A phenylalanine sits on a strand of this bacterial YcfA family protein, close to a helix lined with lysines. Strand and helix together form the site for our binder, a nanobody of 116 residues.

Target: MTKIPRVSAKDLIKFLNKRGFIFISQKGSHIKLRKLSPIKQTIIIPNHKIIRPGTLNNILKKVGITNQELIELLRN

Starting nanobody: EVQLVESGGGLVQAGGSLGLSCSASGLIFSISLMGWYRQAPGKQREFVARIFGDGEANYADTVKGRFTISRDNAKNTVYLQMNSLKPEDTAVYYCSSGSVYEPAYWGQGTLVTVSS

Here is the predicted structure of the unmutated complex.
């Protein structure tokens, strides 16, 4: 099992922008993103310098992204 | 409400330079993907440049080497420096924000006319 990298909200949002997610709104420290196509999907991201590994893993599972895919995209 | 407001458009001679700016509000600018698109008369709107929150930038092949996108997170402003302008660069230039695949937010546009 590949370890989840340590990422910031900025890093994760950059990756998600490349995967079709757009900013919708912010409430407090929580940022709402939405992907409209091919299937509408809404996710919530904590605006932290380092996202806790459990939280990151849950987000990745919801969007169907492997840890390896995240690692590869962040390096490029 | 997300608002994007462009400025800096105008008339310029071929070979000249022009700088555009776009003020953004209603989004978290420092993490937002910002970009520029353009639309010439009778043509579809086309990608020009984008810049991520960390400063990484991408360009359309037609402007690479001539145009530079930059951002000032303290001023919530994105810029497009256009050098070596050609008549083919004549278009309405739009500031945008969204994703790599799909801009969701647009400015009103600013007209750039490059005369020969």
């Amino acid at each position: 099992m590949t370890k989840i990298p340590r990422v910031s909200a900025k890093d994760l949002i950059k990756f998600l922008n490349k995967r079709g997610f757009i900013f919708i709104s912010q409430k407090g420290s929580h940022i709402k993103l939405r992907k409209l196509s091919p299937i509408k999907q809404t996710i919530i991201i904590p605006n932290h310098k380092i996202i806790r590994p459990g939280t990151l893993n849950n987000i990745l599972k919801k969007v169907g992204i492997t840890n390896q895919e995240l690692i590869e995209l962040l390096r490029n | 409400e997300v608002q994007l407001v462009e400025s800096g458009g105008g008339l310029v001679q071929a070979g000249g330079s022009l700088g555009l700016s776009c003020s953004a509000s209603g989004l978290i600018f420092s993490i937002s993907l910002m970009g520029w698109y353009r639309q010439a008369p009778g043509k579809q709107r086309e990608f020009v440049a984008r810049i991520f929150g960390d400063g990484e930038a991408n360009y359309a092949d037609t402007v690479k080497g001539r145009f530079t996108i930059s951002r000032d997170n303290a001023k919530n402003t994105v810029y497009l420096q256009m050098n070596s302008l050609k008549p083919e660069d004549t278009a309405v230039y739009y500031c945008s924000s969204g994703s790599v695949y799909e801009p969701a937010y647009w400015g009103q546009g600013t007209l750039v006319t490059v005369s020969s």

Nothing here is measured in a lab: every structure is a prediction, and every outcome comes from how the predicted interface ranks. Numbering is sequential along each chain, not by an antibody scheme. Each trial edits the best nanobody so far, called the template, and is compared with it.

## Trial 1: G53 and D54

Problem: In CDR2, G53 grazes target K10, and D54 forms a salt bridge with target K14. What does G53->T + D54->Y do?

Solution: It ranks worse, with no reliable binding mode predicted. Losing the charge pair is a plausible cause, but either edit could be responsible.

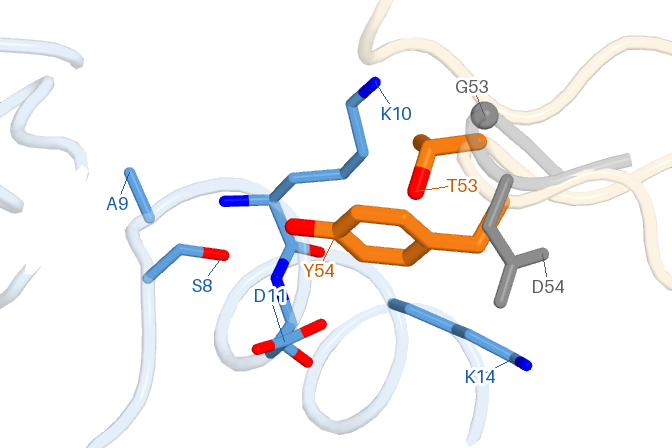
G53->T + D54->Y laid onto the template's pose near target K10 and K14, with old side chains gray, new ones orange and target residues blue. In every panel, a dashed line is a polar contact in that particular model; some don't hold up in repeat predictions, and the text doesn't count them.

## Trial 2: S99

Problem: S99 in CDR3 rests against target N17 and G20. How does S99->T fare?

Solution: The design ranks worse, and its placement becomes uncertain. Threonine keeps the hydroxyl but adds a methyl, which may crowd this spot.

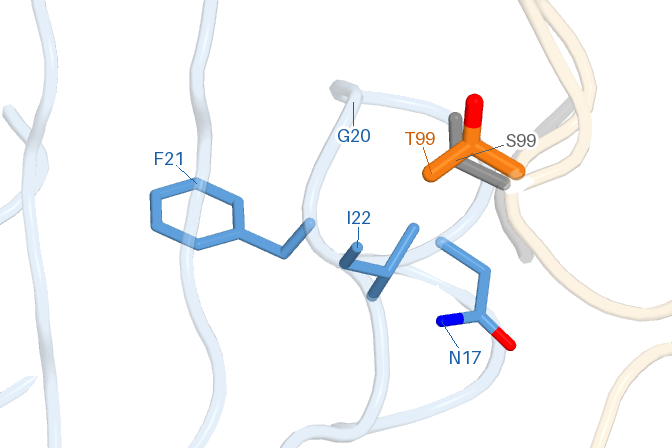
S99->T beside target N17, G20, F21 and I22.

## Trial 3: G53

Problem: G53 has no side chain and only brushes target K10. What about G53->R?

Solution: This ranks worse, without a convincing model of the complex. A long, positive side chain is probably unwelcome among the target's lysines.

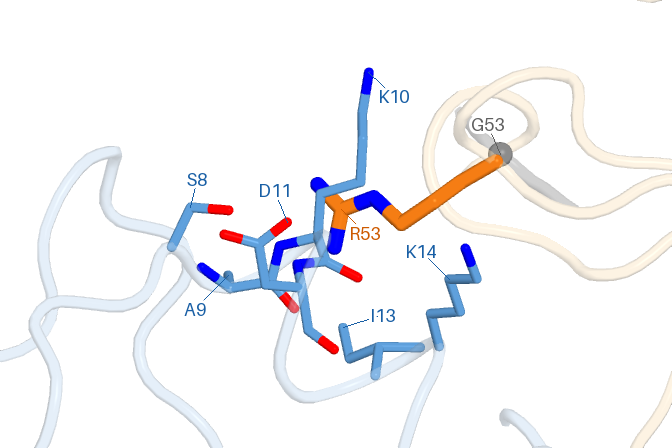
G53->R laid onto the template's pose near target K10, D11, I13 and K14.

## Trial 4: D54

Problem: D54 lies against target K14 and pairs with its charge. What happens with D54->F?

Solution: The ranking is worse, and no dependable pose emerges. A ring can lie along a lysine but cannot form a salt bridge, so the charge likely matters.

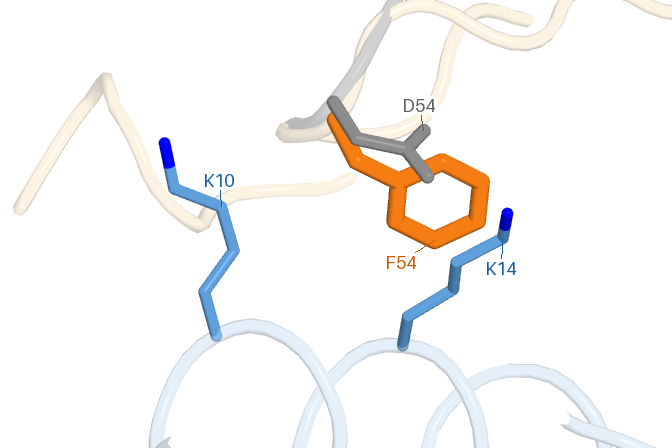
D54->F laid onto the template's pose beside target K10 and K14.

## Trial 5: G53

Problem: G53 still just skims target K10. What does G53->N bring?

Solution: It ranks far better and becomes the template. N53 nestles against K10, its backbone hydrogen-bonding to the lysine and its side chain to the lysine's backbone. Meanwhile, the nanobody's I31 trades contact with K10 for the target's own I31. A compact, neutral amide seems able to grip the helix without adding repulsive charge.

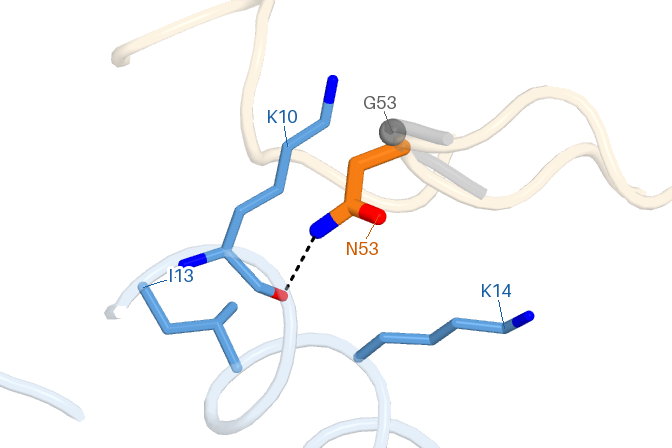
G53->N beside target K10, I13 and K14.

## Trial 6: E102

Problem: E102 in CDR3 makes only glancing contact with target I22, L36 and S37. Where does E102->T land?

Solution: The design ranks better, and T102 is carried forward. It still only grazes I22 and L36, so the contacts do not explain the gain. Removing a charge near these greasy residues may help.

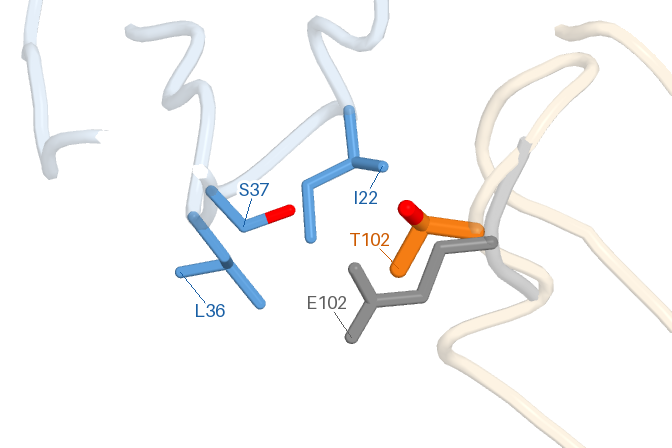
E102->T near target I22, L36 and S37.

## Trial 7: I28 and N53

Problem: I28 in CDR1 leans on target F23, Q26 and I31, while N53 hydrogen-bonds with target K10. What comes of I28->T + N53->G?

Solution: The ranking is about the same, so the template stays. T28 keeps F23 and hydrogen-bonds to Q26, while G53 gives up the bonds to K10. Nanobody D54 now touches K10, and V100 adds packing against target N17. These gains may offset the loss of asparagine.

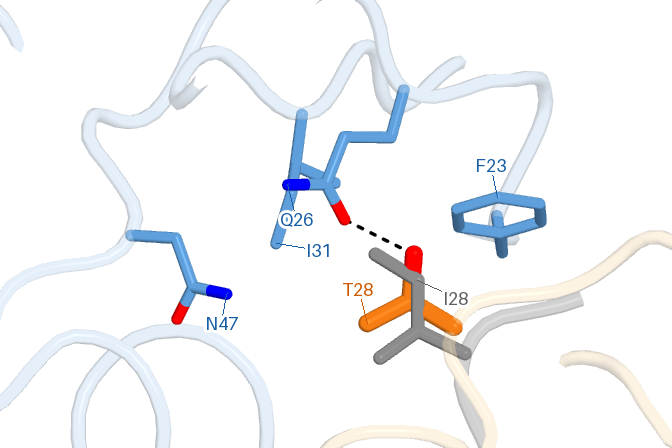
I28->T beside target F23, Q26, I31 and N47.

## Trial 8: G26 and E56

Problem: G26 in CDR1 brushes target F23, and E56 in CDR2 forms salt bridges with target K14 and K18. How does G26->P + E56->D do?

Solution: The pair ranks worse. P26 makes no lasting contact, and D56 bridges only to K14. Nanobody I28 loses target Q26 and I31, while nanobody I31 picks up F23. Aspartate may be too short to reach K18, though proline could also be reshaping CDR1.

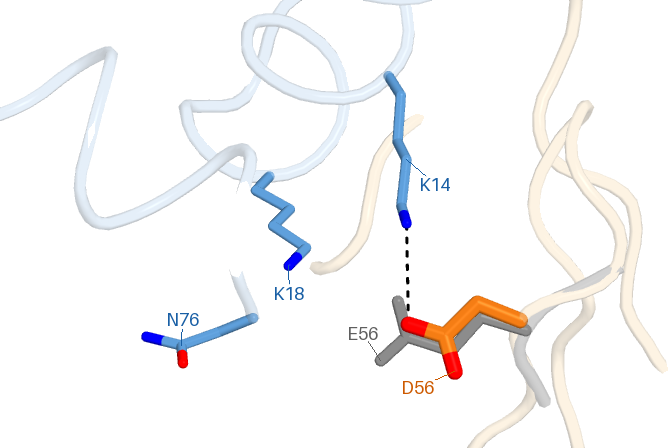
E56->D near target K14, K18 and N76.

## Trial 9: V100

Problem: V100 in CDR3 sits against target K18 and shares a backbone-to-backbone hydrogen bond with target N17. What is the effect of V100->Q?

Solution: The design ranks level with the template and is not kept. Q100 makes the same contacts, probably because the bond needs only the backbone and either side chain can lie along K18.

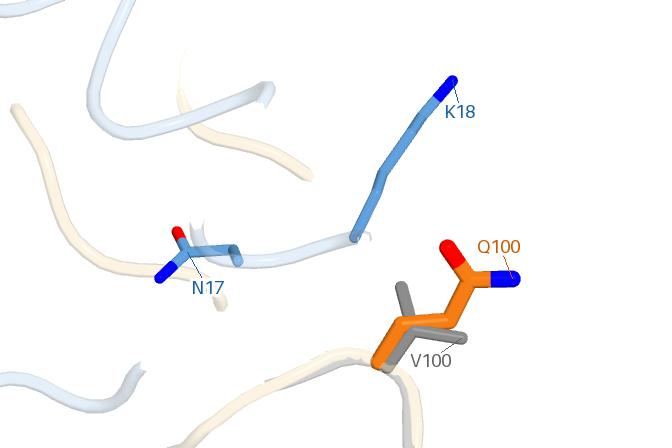
V100->Q beside target N17 and K18.

## Trial 10: L33 and Y101

Problem: L33 in CDR1 rests on target N17, and Y101 in CDR3 lightly touches target K18 and G20. What follows from L33->I + Y101->G?

Solution: The result ranks far worse. I33 still meets N17, while G101 has no consistent partner. That small contact change hardly explains the drop. Glycine may loosen CDR3, or isoleucine's branching may fit poorly.

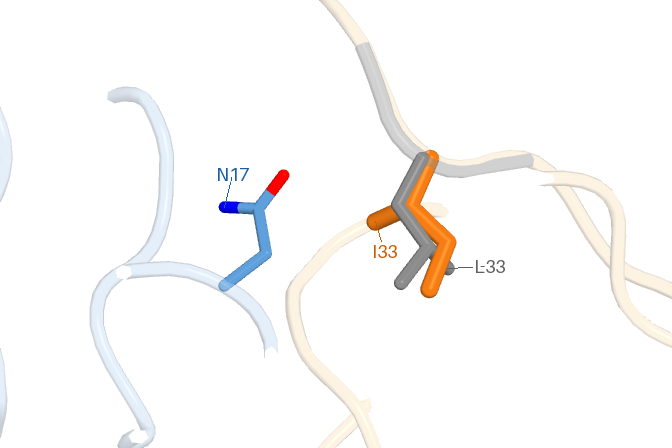
L33->I beside target N17.

## Trial 11: G98

Problem: G98 in CDR3 skims target N17, F21 and I22. What does G98->A do?

Solution: It ranks far worse, and the nanobody can no longer be placed with confidence. Perhaps even a methyl is too big here, or the loop needs a bend that glycine makes most easily.

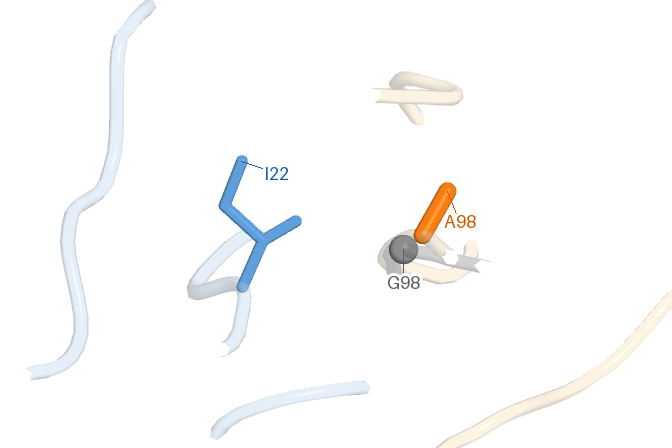
G98->A near target I22.

## Trial 12: G98

Problem: With G98 still lightly touching target N17, F21 and I22, how does G98->E compare?

Solution: This too ranks far worse, with no trustworthy pose. When both a small nonpolar side chain and a long charged one fare badly, the position likely calls for glycine itself.

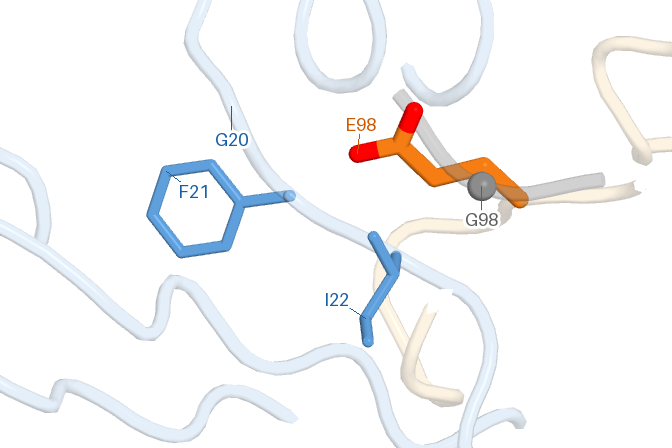
G98->E laid onto the template's pose near target G20, F21 and I22.

## Trial 13: E56

Problem: E56 pairs with the charges of target K14 and K18. What happens with E56->Y?

Solution: The ranking is far worse, and the binding mode is left unresolved. Tyrosine has reach but no negative charge, which these lysines appear to need.

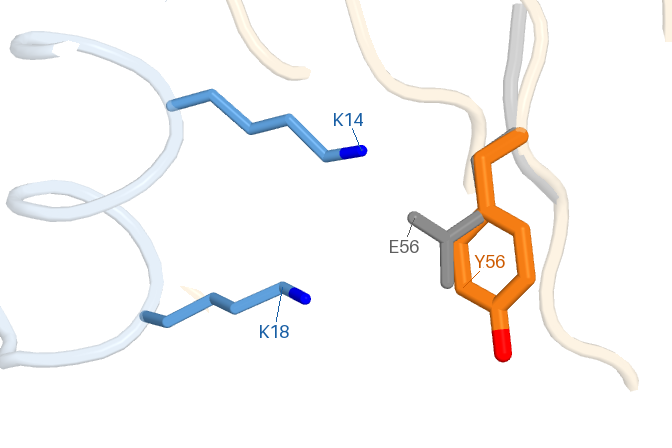
E56->Y laid onto the template's pose beside target K14 and K18.

## Trial 14: L33 and F52

Problem: L33 meets target N17, and F52 in CDR2 lies across target K14 and K18. What about L33->V + F52->S?

Solution: The design ranks far worse and yields no reliable pose. Both side chains shrink, probably leaving a gap against the helix, but their effects cannot be separated.

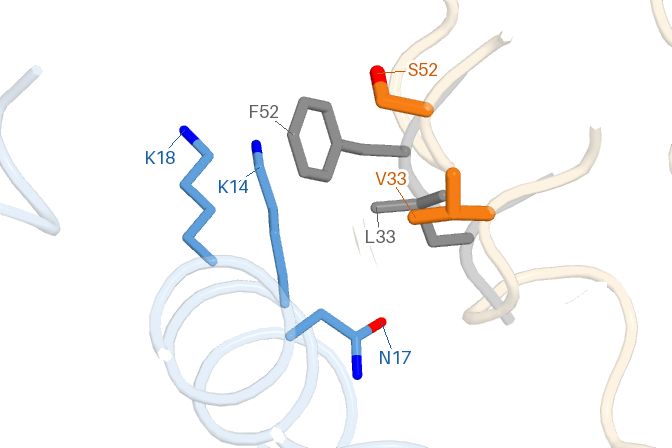
L33->V + F52->S beside target K14, N17 and K18.

## Trial 15: Y105

Problem: Y105 in CDR3 hydrogen-bonds to the backbone of target F23. How does Y105->L fare?

Solution: Leucine ranks far worse and holds no stable contact with the target. It is shorter and lacks a hydroxyl, so the likely cost is the lost link to the strand.

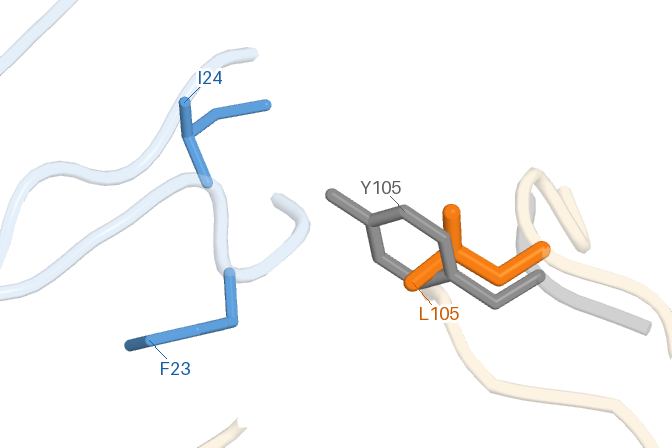
Y105->L near target F23 and I24.

## Trial 16: I28 and E56

Problem: I28 touches target F23, Q26 and I31, and E56 bridges target K14 and K18. Where does I28->M + E56->P land?

Solution: It ranks far worse. M28 keeps the same partners, but P56 only grazes K14, and the backbone of nanobody N53 loses its bond to target K10. Suspicion falls on proline, which removes the charge and may distort CDR2, though it is not tested alone.

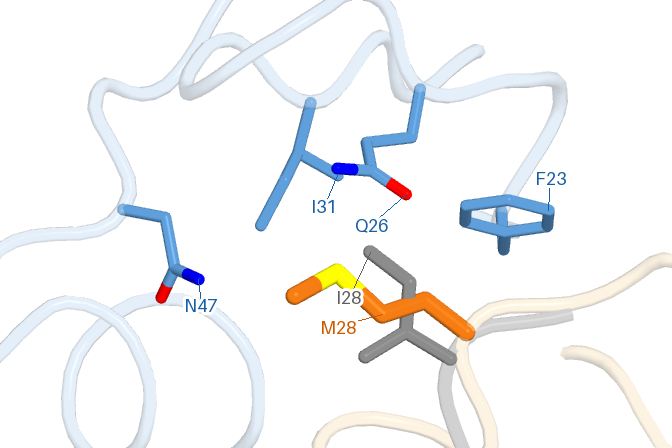
I28->M beside target F23, Q26, I31 and N47.

## Trial 17: I28 and V100

Problem: I28 sits against target F23, Q26 and I31, while V100 touches target K18 and bonds to the backbone of target N17. What does I28->T + V100->Q give?

Solution: The pair ranks better, and both edits are kept. T28 stays on F23, lets go of target I31 and hydrogen-bonds to Q26, while Q100 preserves valine's contacts. Since V100->Q alone makes little difference, threonine's new bond is the likelier source, although the edits may work together.

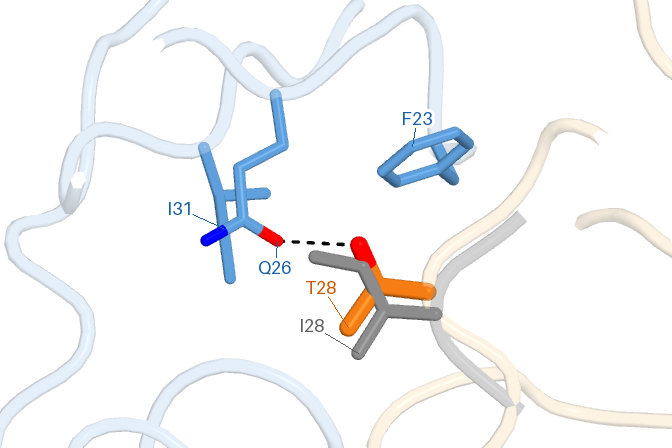
I28->T beside target F23, Q26 and I31.

## What this target wants

The best design carries I28->T + G53->N + V100->Q + E102->T. It ranks far better than the start, with a confidently predicted interface.

Final nanobody: EVQLVESGGGLVQAGGSLGLSCSASGLTFSISLMGWYRQAPGKQREFVARIFNDGEANYADTVKGRFTISRDNAKNTVYLQMNSLKPEDTAVYYCSSGSQYTPAYWGQGTLVTVSS

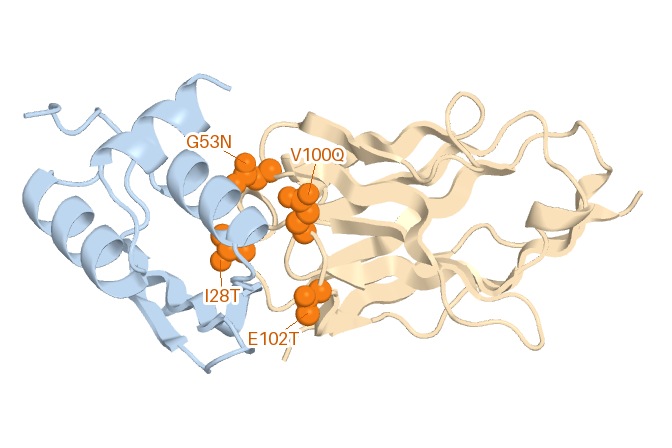
The whole final complex, with the target pale blue, the nanobody pale orange and side chains that differ from the start as orange spheres.

Along the target's helix, the predictions favor acids facing K14 and K18: aspartate at nanobody position 54 and the longer glutamate at 56. They also favor asparagine at 53, hydrogen-bonding with target K10. Nanobody F52 and L33 supply bulk against the helix, though each is changed only alongside another edit.

On the strand, the predictions favor tyrosine at 105 to reach the backbone of target F23, and threonine at 28 to touch that ring while bonding to target Q26. Nanobody L27, I31 and A104 add nonpolar contacts but go untested. In CDR3, glycine at 98, serine at 99 and threonine at 102 are preferred, while 100 accepts valine or glutamine with its backbone bond to target N17 intact.

The predictions argue against replacing the CDR2 acids with aromatic rings, putting arginine among the target's lysines, enlarging nanobody positions 98 or 99, and giving up the tyrosine at 105.